Engineer: The target is the DUF6913 domain-containing protein from Flavicella.
Target sequence: MSFFQFKRNSILKFFKNEIARQDLLVRKHTSKKIKTIGILVDEAQFFQNRVIHDVQKNFGVSSENIELLIYRKFQKKQEYSENEFTEKDFGWSGSLKLNRLNEFVKNEYDLLINYGIEENLYLKVITLRSQSKFKIGFSSEDNRLYDLSVSDKDRNMNVLNIEAVKYLKILKKL
Starting minibinder: MDEEEIKFILKKISDNEFELKINGKLFEATRISPDTWSYVPEEEDGKPVIYLRPGNENWLLREIED

Backbone model:
């Protein structure tokens, strides 16, 4: 087992222990309207979609109230923008090495949307650590990560947005 | 601005089937255990799984048509 696999395993162990620990805590939800949104997405999804535009349109928030982080797989000699991160920005047991990751998780967004797929452990760790008030993502084998999960075989971001808006209106958050 | 805690009203129908009311909207709710394969949320695209009650249970929801 390689050094990189050992580090990934330590992060996975942290994730499994921490999600179980957080599940023991009671979360109260209120009817406060959503004004700020954090978005987690991978590079392919960001390239193939108008992510910020669709969030503005579906959730009715202005772009200055949206924060976006993009996961990219690490590649040597690649330059990364200030809103991008890679697996190299994680330490042992899921510590965050990058100031903007630490700032993102400490911000109490009214809504956090993780568009990432189940296999993306790093987006899931950011979601788990986030202090956001309401977390939305795609349904998986373990939905404890989210306050609302949406099932879609194709992981269609538009389906997630439509269903999220519907249920957020029922919860009077929109 | 006053914030109100969202009220979830749960009525047991059978061992794993419940009626759930959220702000007046009715759902059929199936309890999904984390330790069984029956919690796989699998079969209905676009259906939400709401994880808001009491913080340690997963619910598969189906809207009840009026």
């Amino acid at each position: 087992m390689s050094f990189f696999q050992f580090k990934r395993n330590s992060i996975l162990k942290f994730f499994k222990n921490e999600i179980a620990r957080q599940d023991l805590l009671v979360r109260k939800h209120t009817s406060k309207k959503i004004k700020t949104i954090g978005i987690l997405v991978d590079e392919a999804q960001f390239f193939q979609n108008r992510v910020i535009h669709d969030v503005q349109k579906n959730f009715g928030v202005s772009s200055e109230n949206i924060e976006l982080l993009i996961y990219r797989k690490f590649q040597k000699k690649q330059e990364y923008s200030e809103n991008e991160f890679t697996e190299k920005d994680f330490g042992w047991s899921g510590s965050l090495k990058l100031n903007r990751l630490n700032e993102f998780v400490k911000n109490e967004y009214d809504l956090l949307i993780n568009y990432g797929i189940e296999e993306n452990l790093y987006l899931k760790v950011i979601t788990l650590r986030s202090q956001s008030k309401f977390k939305i993502g795609f349904s998986s084998e373990d939905n404890r990560l989210y306050d609302l999960s949406v099932s879609d075989k194709d992981r269609n971001m538009n389906v997630l947005n439509i269903e999220a808006v519907k249920y957020l209106k029922i919860l009077k958050k929109l | 601005m006053d914030e109100e805690e969202i009220k979830f009203i749960l009525k047991k129908i059978s061992d794993n089937e419940f009626e759930l009311k959220i702000n007046g909207k009715l759902f059929e709710a199936t309890r999904i255990s984390p330790d069984t394969w029956s919690y796989v949320p699998e079969e209905e695209d676009g259906k939400p799984v709401i994880y808001l009650r009491p913080g340690n249970e997963n619910w598969l929801l189906r809207e009840i048509e009026d």
Complexes and binding outcomes alike are computed, read from predicted structures and the scores of their interfaces, not measured. The first variant carries two mutations, glutamate 3 to alanine and glycine 55 to proline. In the starting design, the binder's Glu3 sits in a loop near the start of the chain, hydrogen-bonds to target Thr30 and lies against target Thr30 and Lys32. Gly55, in a loop near the other end, has no steady contact. How does the variant compare?

Analyst: It underperforms the starting design in silico, so the starting design remains the running best. The variant's predicted placement is too uncertain for its new contacts to be read. Alanine has neither the charge nor the hydrogen-bonding group that glutamate offers Thr30 and Lys32, which probably hurts, but the proline came along too and the two effects can't be separated.

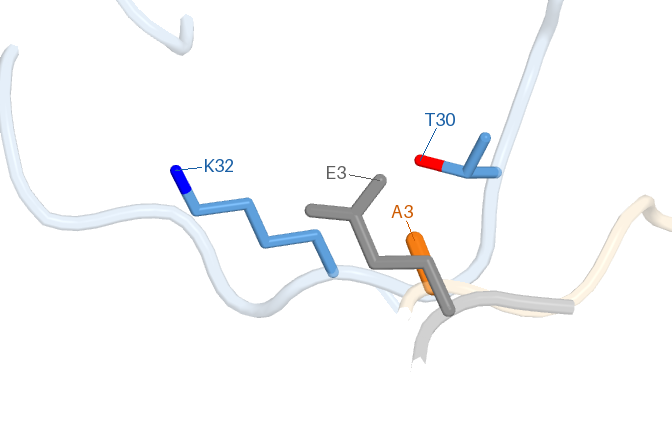
Glutamate 3 to alanine, with the old side chain in gray, the new one in orange and target residues Thr30 and Lys32 in blue. Here and below, any dashes link polar atoms that lie close in one sampled model; some don't hold up in repeat predictions, and the text doesn't count them.

Engineer: Next is a single mutation, phenylalanine 27 to threonine. Phe27 is on the binder's third strand, where its ring rests on target Tyr167 and Ile170. What happens with threonine there?

Analyst: In silico, the variant underperforms, and the running best is unchanged. Again the pose is too uncertain to say what Thr27 touches. The likely reason is lost greasy surface: threonine is smaller, more polar and not aromatic, so it has less to offer a tyrosine and an isoleucine.

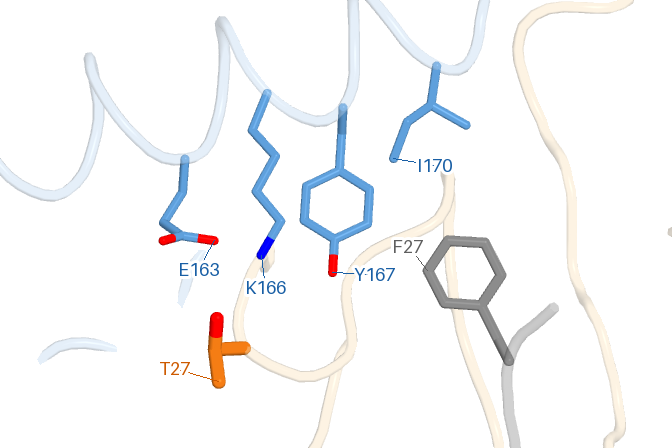
Phenylalanine 27 to threonine, the variant laid onto the earlier design's pose, with target residues Glu163, Lys166, Tyr167 and Ile170.

Engineer: Valine 49 to leucine comes next. Val49 is on the binder's fourth strand, and its backbone pairs with the backbone of target Ser149. Does a longer side chain change anything?

Analyst: This one outperforms the starting design in silico and becomes the running best. The backbone of Leu49 now pairs with target Ser151 instead of Ser149, and its side chain lies against Ser151. Elsewhere, the binder's Glu43 comes to rest on target Lys153. Leucine's extra bulk probably helps by covering more of the target at this edge.

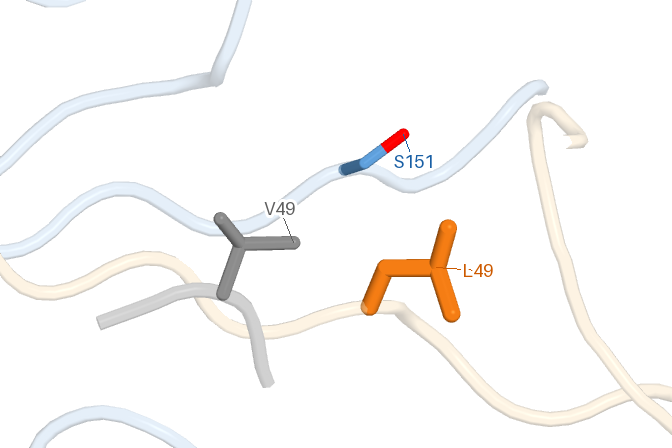
Valine 49 to leucine, the old binder laid onto the new pose, with target residue Ser151.

Engineer: On that background, the next variant has glutamate 44 to glutamine. Glu44 is in the loop before the fourth strand and has no steady contact with the target. Is it a free position?

Analyst: Not here: the variant underperforms the running best in silico, and Leu49 alone is kept. Gln44 touches nothing steadily either, while the binder's Trp37 picks up a contact with target Arg144. Those contacts don't explain the result.

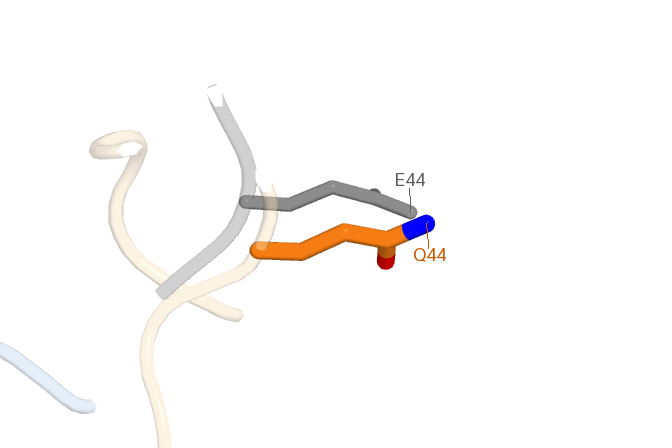
Glutamate 44 to glutamine, with no target residue close enough to be drawn.

Engineer: Now glutamate 5 to glycine. Glu5 is in the binder's first loop, where it lies against target Lys28 and forms a salt bridge with it. What does removing the side chain do?

Analyst: The running best stays in place, because the variant underperforms it in silico. Gly5 makes no steady contact. The binder's Phe8 also lets go of target Leu171, though Trp37 gains a contact with target Asp142. Losing a negative charge opposite a lysine is the likely cost.

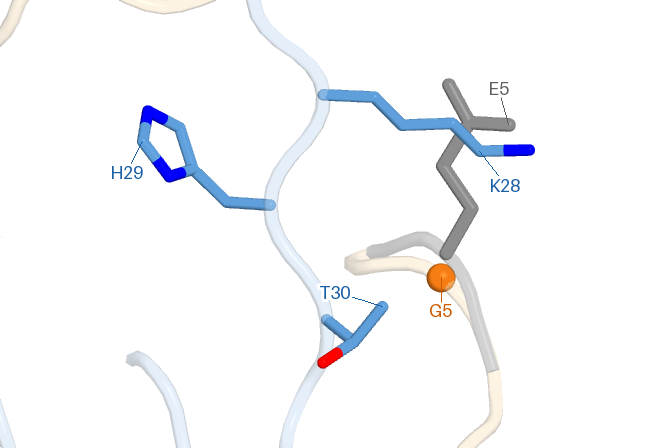
Glutamate 5 to glycine, with target residues Lys28, His29 and Thr30.

Engineer: The next variant changes glutamate 43 to leucine. Glu43 is in the loop leading to the fourth strand, packed against target Lys153 and salt-bridged to it. Can a greasy residue take over?

Analyst: No, by this prediction: the variant underperforms by a wide margin in silico, and the running best is retained. Its pose can't be trusted enough to list contacts for Leu43. Leucine could still touch the lysine, but it can't answer the positive charge, which probably matters here.

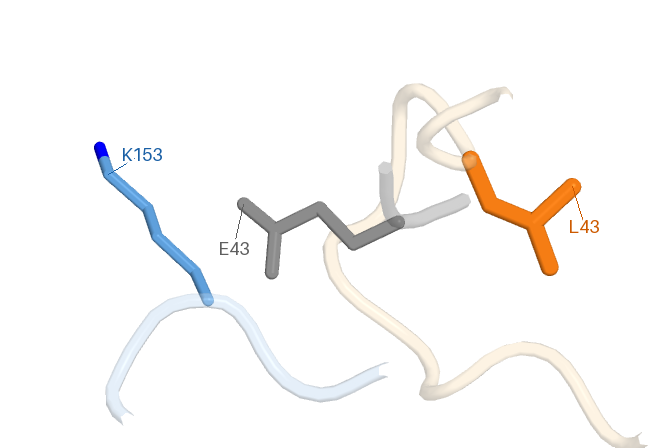
Glutamate 43 to leucine, with target residue Lys153.

Engineer: Two mutations together this time: phenylalanine 8 to proline, and isoleucine 50 to lysine. The binder's Phe8, in a loop, packs on target Leu171. Ile50, on the fourth strand, packs on target Val150, Glu163 and Tyr167. How do they fare as a pair?

Analyst: Badly. The pair underperforms the running best by a large margin in silico and is not carried forward. Neither new residue has a placement firm enough to read. Both mutations take a large greasy side chain away from a largely greasy patch, which likely weakens the fit, but nothing shows which one does more damage.

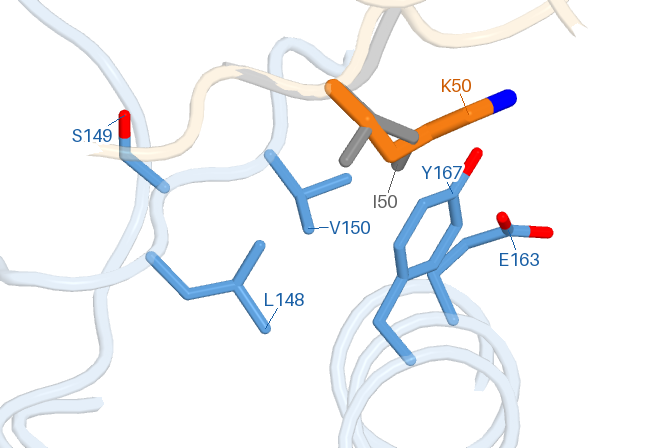
Isoleucine 50 to lysine, with target residues Leu148, Ser149, Val150, Glu163 and Tyr167.

Engineer: Another pair shortens two acids: glutamate 42 to aspartate and glutamate 63 to aspartate. Glu42, in the loop before the fourth strand, hydrogen-bonds to target Ser151 through its own backbone. Glu63, on the fifth strand, forms a salt bridge with target Lys166. Does the shorter acid serve as well?

Analyst: The variant underperforms in silico, so both glutamates stay in the running best. Yet Asp42 keeps its backbone bond and adds packing on target Lys153, while Asp63 keeps the salt bridge and adds a hydrogen bond to target Tyr167. The contacts alone would not have foretold this result, and the two changes can't be told apart.

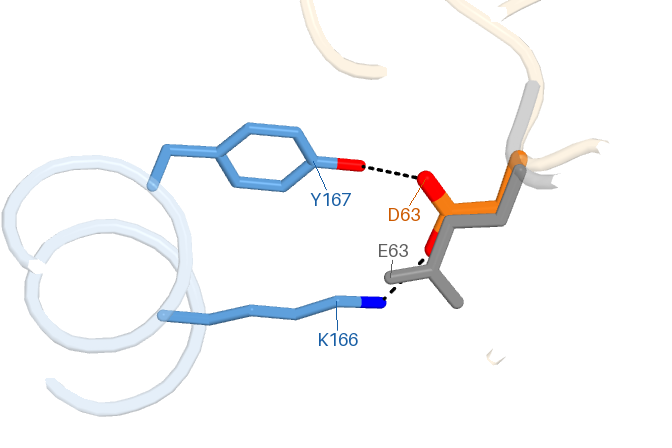
Glutamate 63 to aspartate, with target residues Lys166 and Tyr167.

Engineer: Next, tyrosine 51 to phenylalanine. In the running best, Tyr51 is on the fourth strand, packed on target Ser139, with its backbone paired to that of target Ser149. What does losing the hydroxyl do?

Analyst: The variant outperforms the running best in silico and replaces it. Phe51 keeps both contacts, and the binder's Asn58 now packs on target Asn143. The old hydroxyl had no hydrogen bond listed in this pose, so removing a polar group without a clear partner may be what helps.

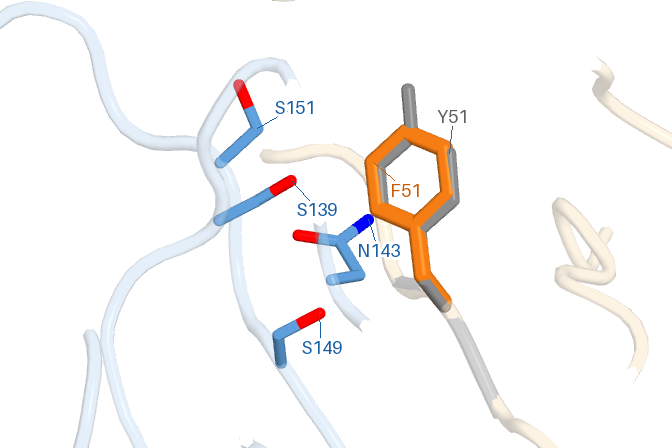
Tyrosine 51 to phenylalanine, with target residues Ser139, Asn143, Ser149 and Ser151.

Engineer: With Phe51 in place, two mutations arrive together: aspartate 35 to glutamate, on the binder's helix, and glycine 55 to tyrosine, in the loop after the fourth strand. Neither old residue touches the target steadily. What comes of it?

Analyst: The pair outperforms in silico, and both mutations join the running best. Glu35 still touches nothing, and Tyr55 only grazes target Val26. Nearby, the binder's Asn56 now packs on target Asp23 and Val26. In exchange, Glu5 leaves target Lys28, and Arg53 loses its backbone pairing with target Asp147. The new contacts around Asn56 may contribute, but no variant separates the two mutations.

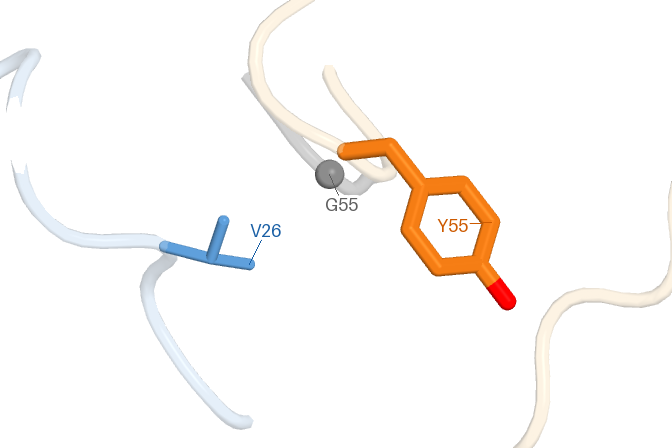
Glycine 55 to tyrosine, with target residue Val26.

Engineer: Another double follows: proline 41 to leucine with glutamate 44 to glutamine. Both positions are in the loop before the fourth strand, and neither old side chain has a steady contact. Does glutamine do any differently on this background?

Analyst: The variant performs on a par with the running best in silico, which therefore stays as it is. Leu41 and Gln44 both come only marginally within reach of target Ser151, and the backbone bond from the binder's Glu42 to Ser151 disappears. Such slight contacts probably have little to give.

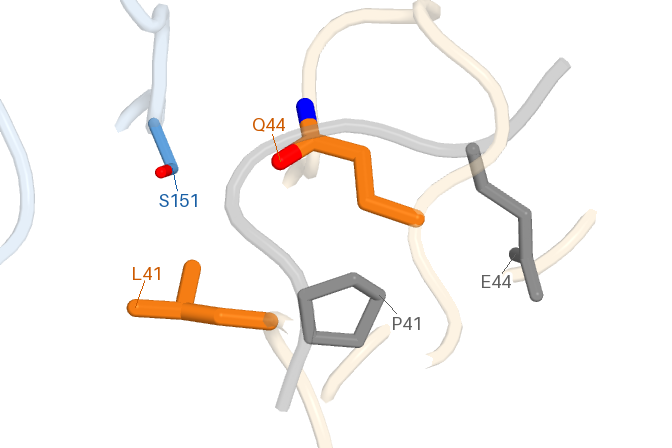
Glutamate 44 to glutamine and proline 41 to leucine, with target residue Ser151.

Engineer: Then proline 34 to leucine, at the binder's helix. Pro34 has no steady contact with the target. Does leucine find one?

Analyst: It does, packing on target Glu141, yet the variant only matches the running best in silico and isn't carried forward. A greasy side chain against a charged one is a poor match, which may be why the added contact brings no gain.

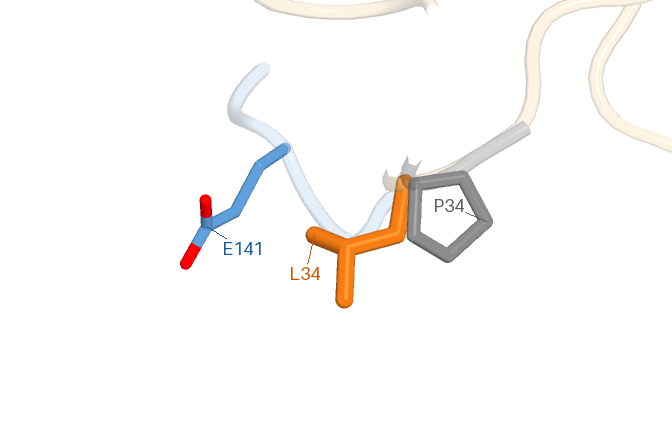
Proline 34 to leucine, with target residue Glu141.

Engineer: The next variant pairs lysine 25 to phenylalanine with asparagine 58 to threonine. Lys25, on the third strand, packs on target Ile170. Asn58, in the loop before the fifth strand, hydrogen-bonds to target Asn143 and packs on it. What is the outcome?

Analyst: It underperforms in silico, leaving the running best as it was. Phe25 still packs on Ile170, but Thr58 scarcely reaches Asn143 and the hydrogen bond is gone. Around them, the binder's Arg53 regains its backbone pairing with target Asp147 but leaves Asn143, and Asn56 leaves target Asp23. The lost hydrogen bond is a plausible cost, though this pair can't prove it.

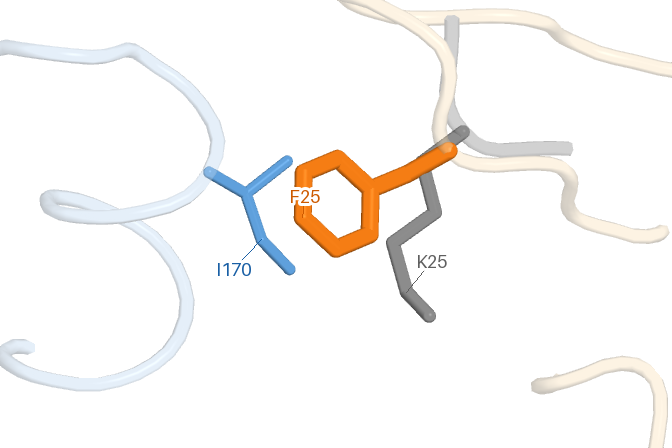
Lysine 25 to phenylalanine, with target residue Ile170.

Engineer: Here position 58 changes alone, asparagine to leucine, with the same starting contacts to target Asn143. Does that settle it?

Analyst: In part. The variant underperforms the running best in silico, so Asn58 stays. Leu58 still packs on Asn143 but makes no hydrogen bond. Arg53 gains a hydrogen bond to the backbone of target Arg144 and pairs with Asp147 again, while its packing on Asn143 and that of Asn56 on Asp23 are lost. Leucine's side chain can't hydrogen-bond, so a polar partner for Asn143 seems to matter. The effect of phenylalanine 25 remains unknown.

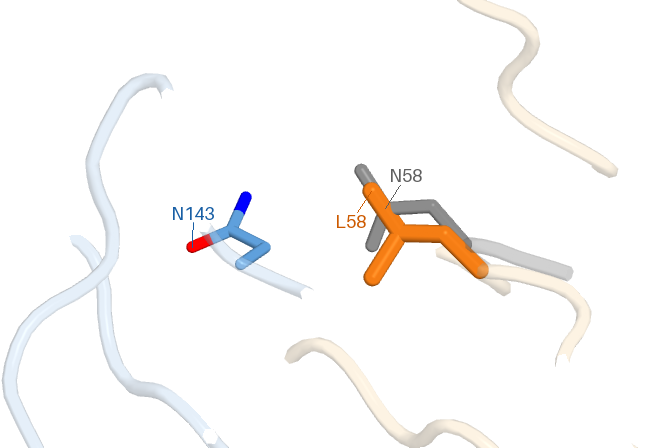
Asparagine 58 to leucine, with target residue Asn143.

Engineer: Glutamate 44 to glutamine returns, now by itself on the current background. Glu44 still has no steady contact. Same question as before?

Analyst: A different answer this time: it performs level with the running best in silico, and Glu44 is kept. Gln44 has no steady contact either, so there is probably little at this position to win or lose.

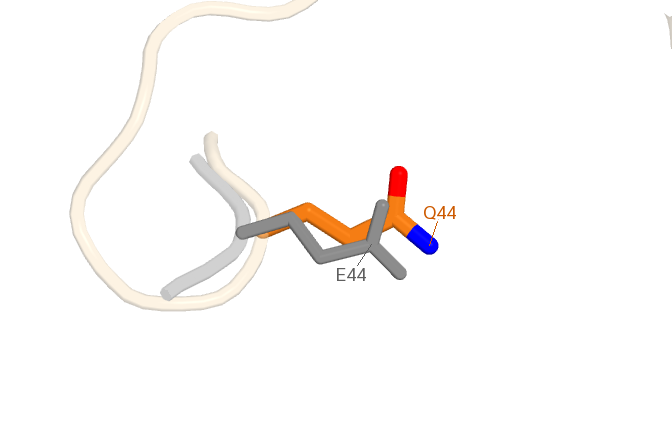
Glutamate 44 to glutamine, with no target residue close enough to be drawn.

Engineer: Now leucine 52 to phenylalanine. Leu52 is on the fourth strand and packs on target Leu148. Does a larger ring reach further?

Analyst: It reaches further, but the variant underperforms in silico and Leu52 remains. Phe52 packs on target Phe134, Leu148 and Leu171. The binder's Glu5, Phe8 and Ile50 also gain contacts, with target Lys28, His29 and Leu148 respectively. The contacts don't explain the loss; they do show that more touching is not automatically better.

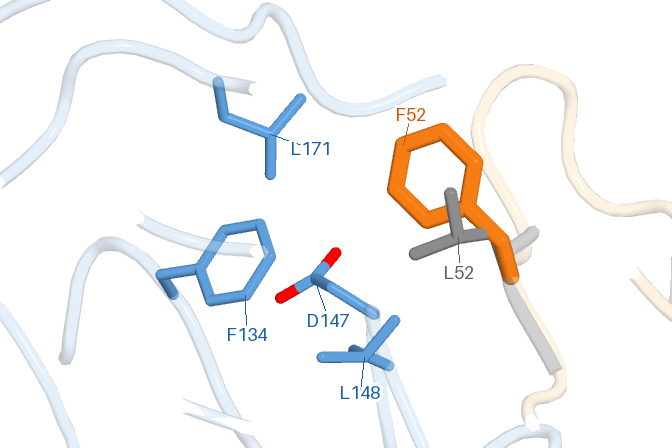
Leucine 52 to phenylalanine, with target residues Phe134, Asp147, Leu148 and Leu171.

Engineer: So which design stands at the end?

Analyst: The one with Leu49, Phe51, Glu35 and Tyr55, which far outperforms the starting design in silico.
Final design: MDEEEIKFILKKISDNEFELKINGKLFEATRISPETWSYVPEEEDGKPLIFLRPYNENWLLREIED

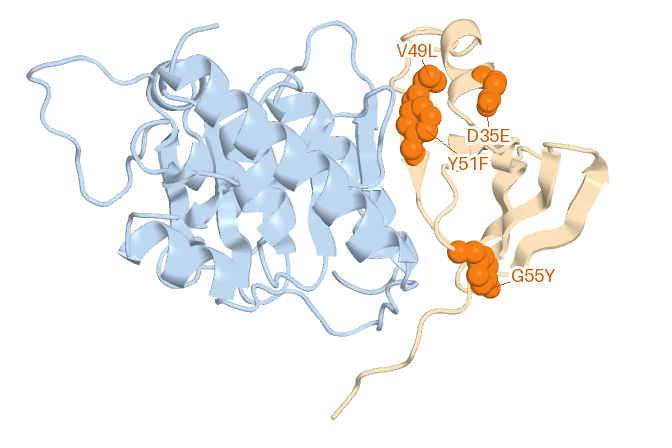
The whole final complex, target in pale blue and binder in pale orange, with the side chains that differ from the start as orange spheres.

Engineer: What does this target want from a binder?

Analyst: The predictions favor a greasy core ringed by well-placed polar and charged groups. On the binder's fourth strand, they favor leucine at 49, against target Ser151, and phenylalanine over tyrosine at 51. Leucine at 52 is preferred to the larger phenylalanine. Phe27 should stay large and greasy against target Tyr167 and Ile170. Phe8 and Ile50 probably should too, though they were only changed together.

Around that core, the target shows lysines, and the predictions favor acids facing them: Glu43 toward Lys153 most clearly, and Glu5 toward Lys28, although that contact later fades from the running best. Glu3 near Lys32 and Glu63 at Lys166 look worth keeping, but each was tested only alongside another mutation. At 58, asparagine suits target Asn143 better than threonine or leucine, with the threonine result clouded by its partner.

Tyrosine 55 and glutamate 35 are favored as a pair, with the credit unassigned. Position 44 depends on background and offers no gain. What to avoid is removing an acid that faces a lysine, putting small or polar residues into the greasy core, and counting added contacts as proof of a better design.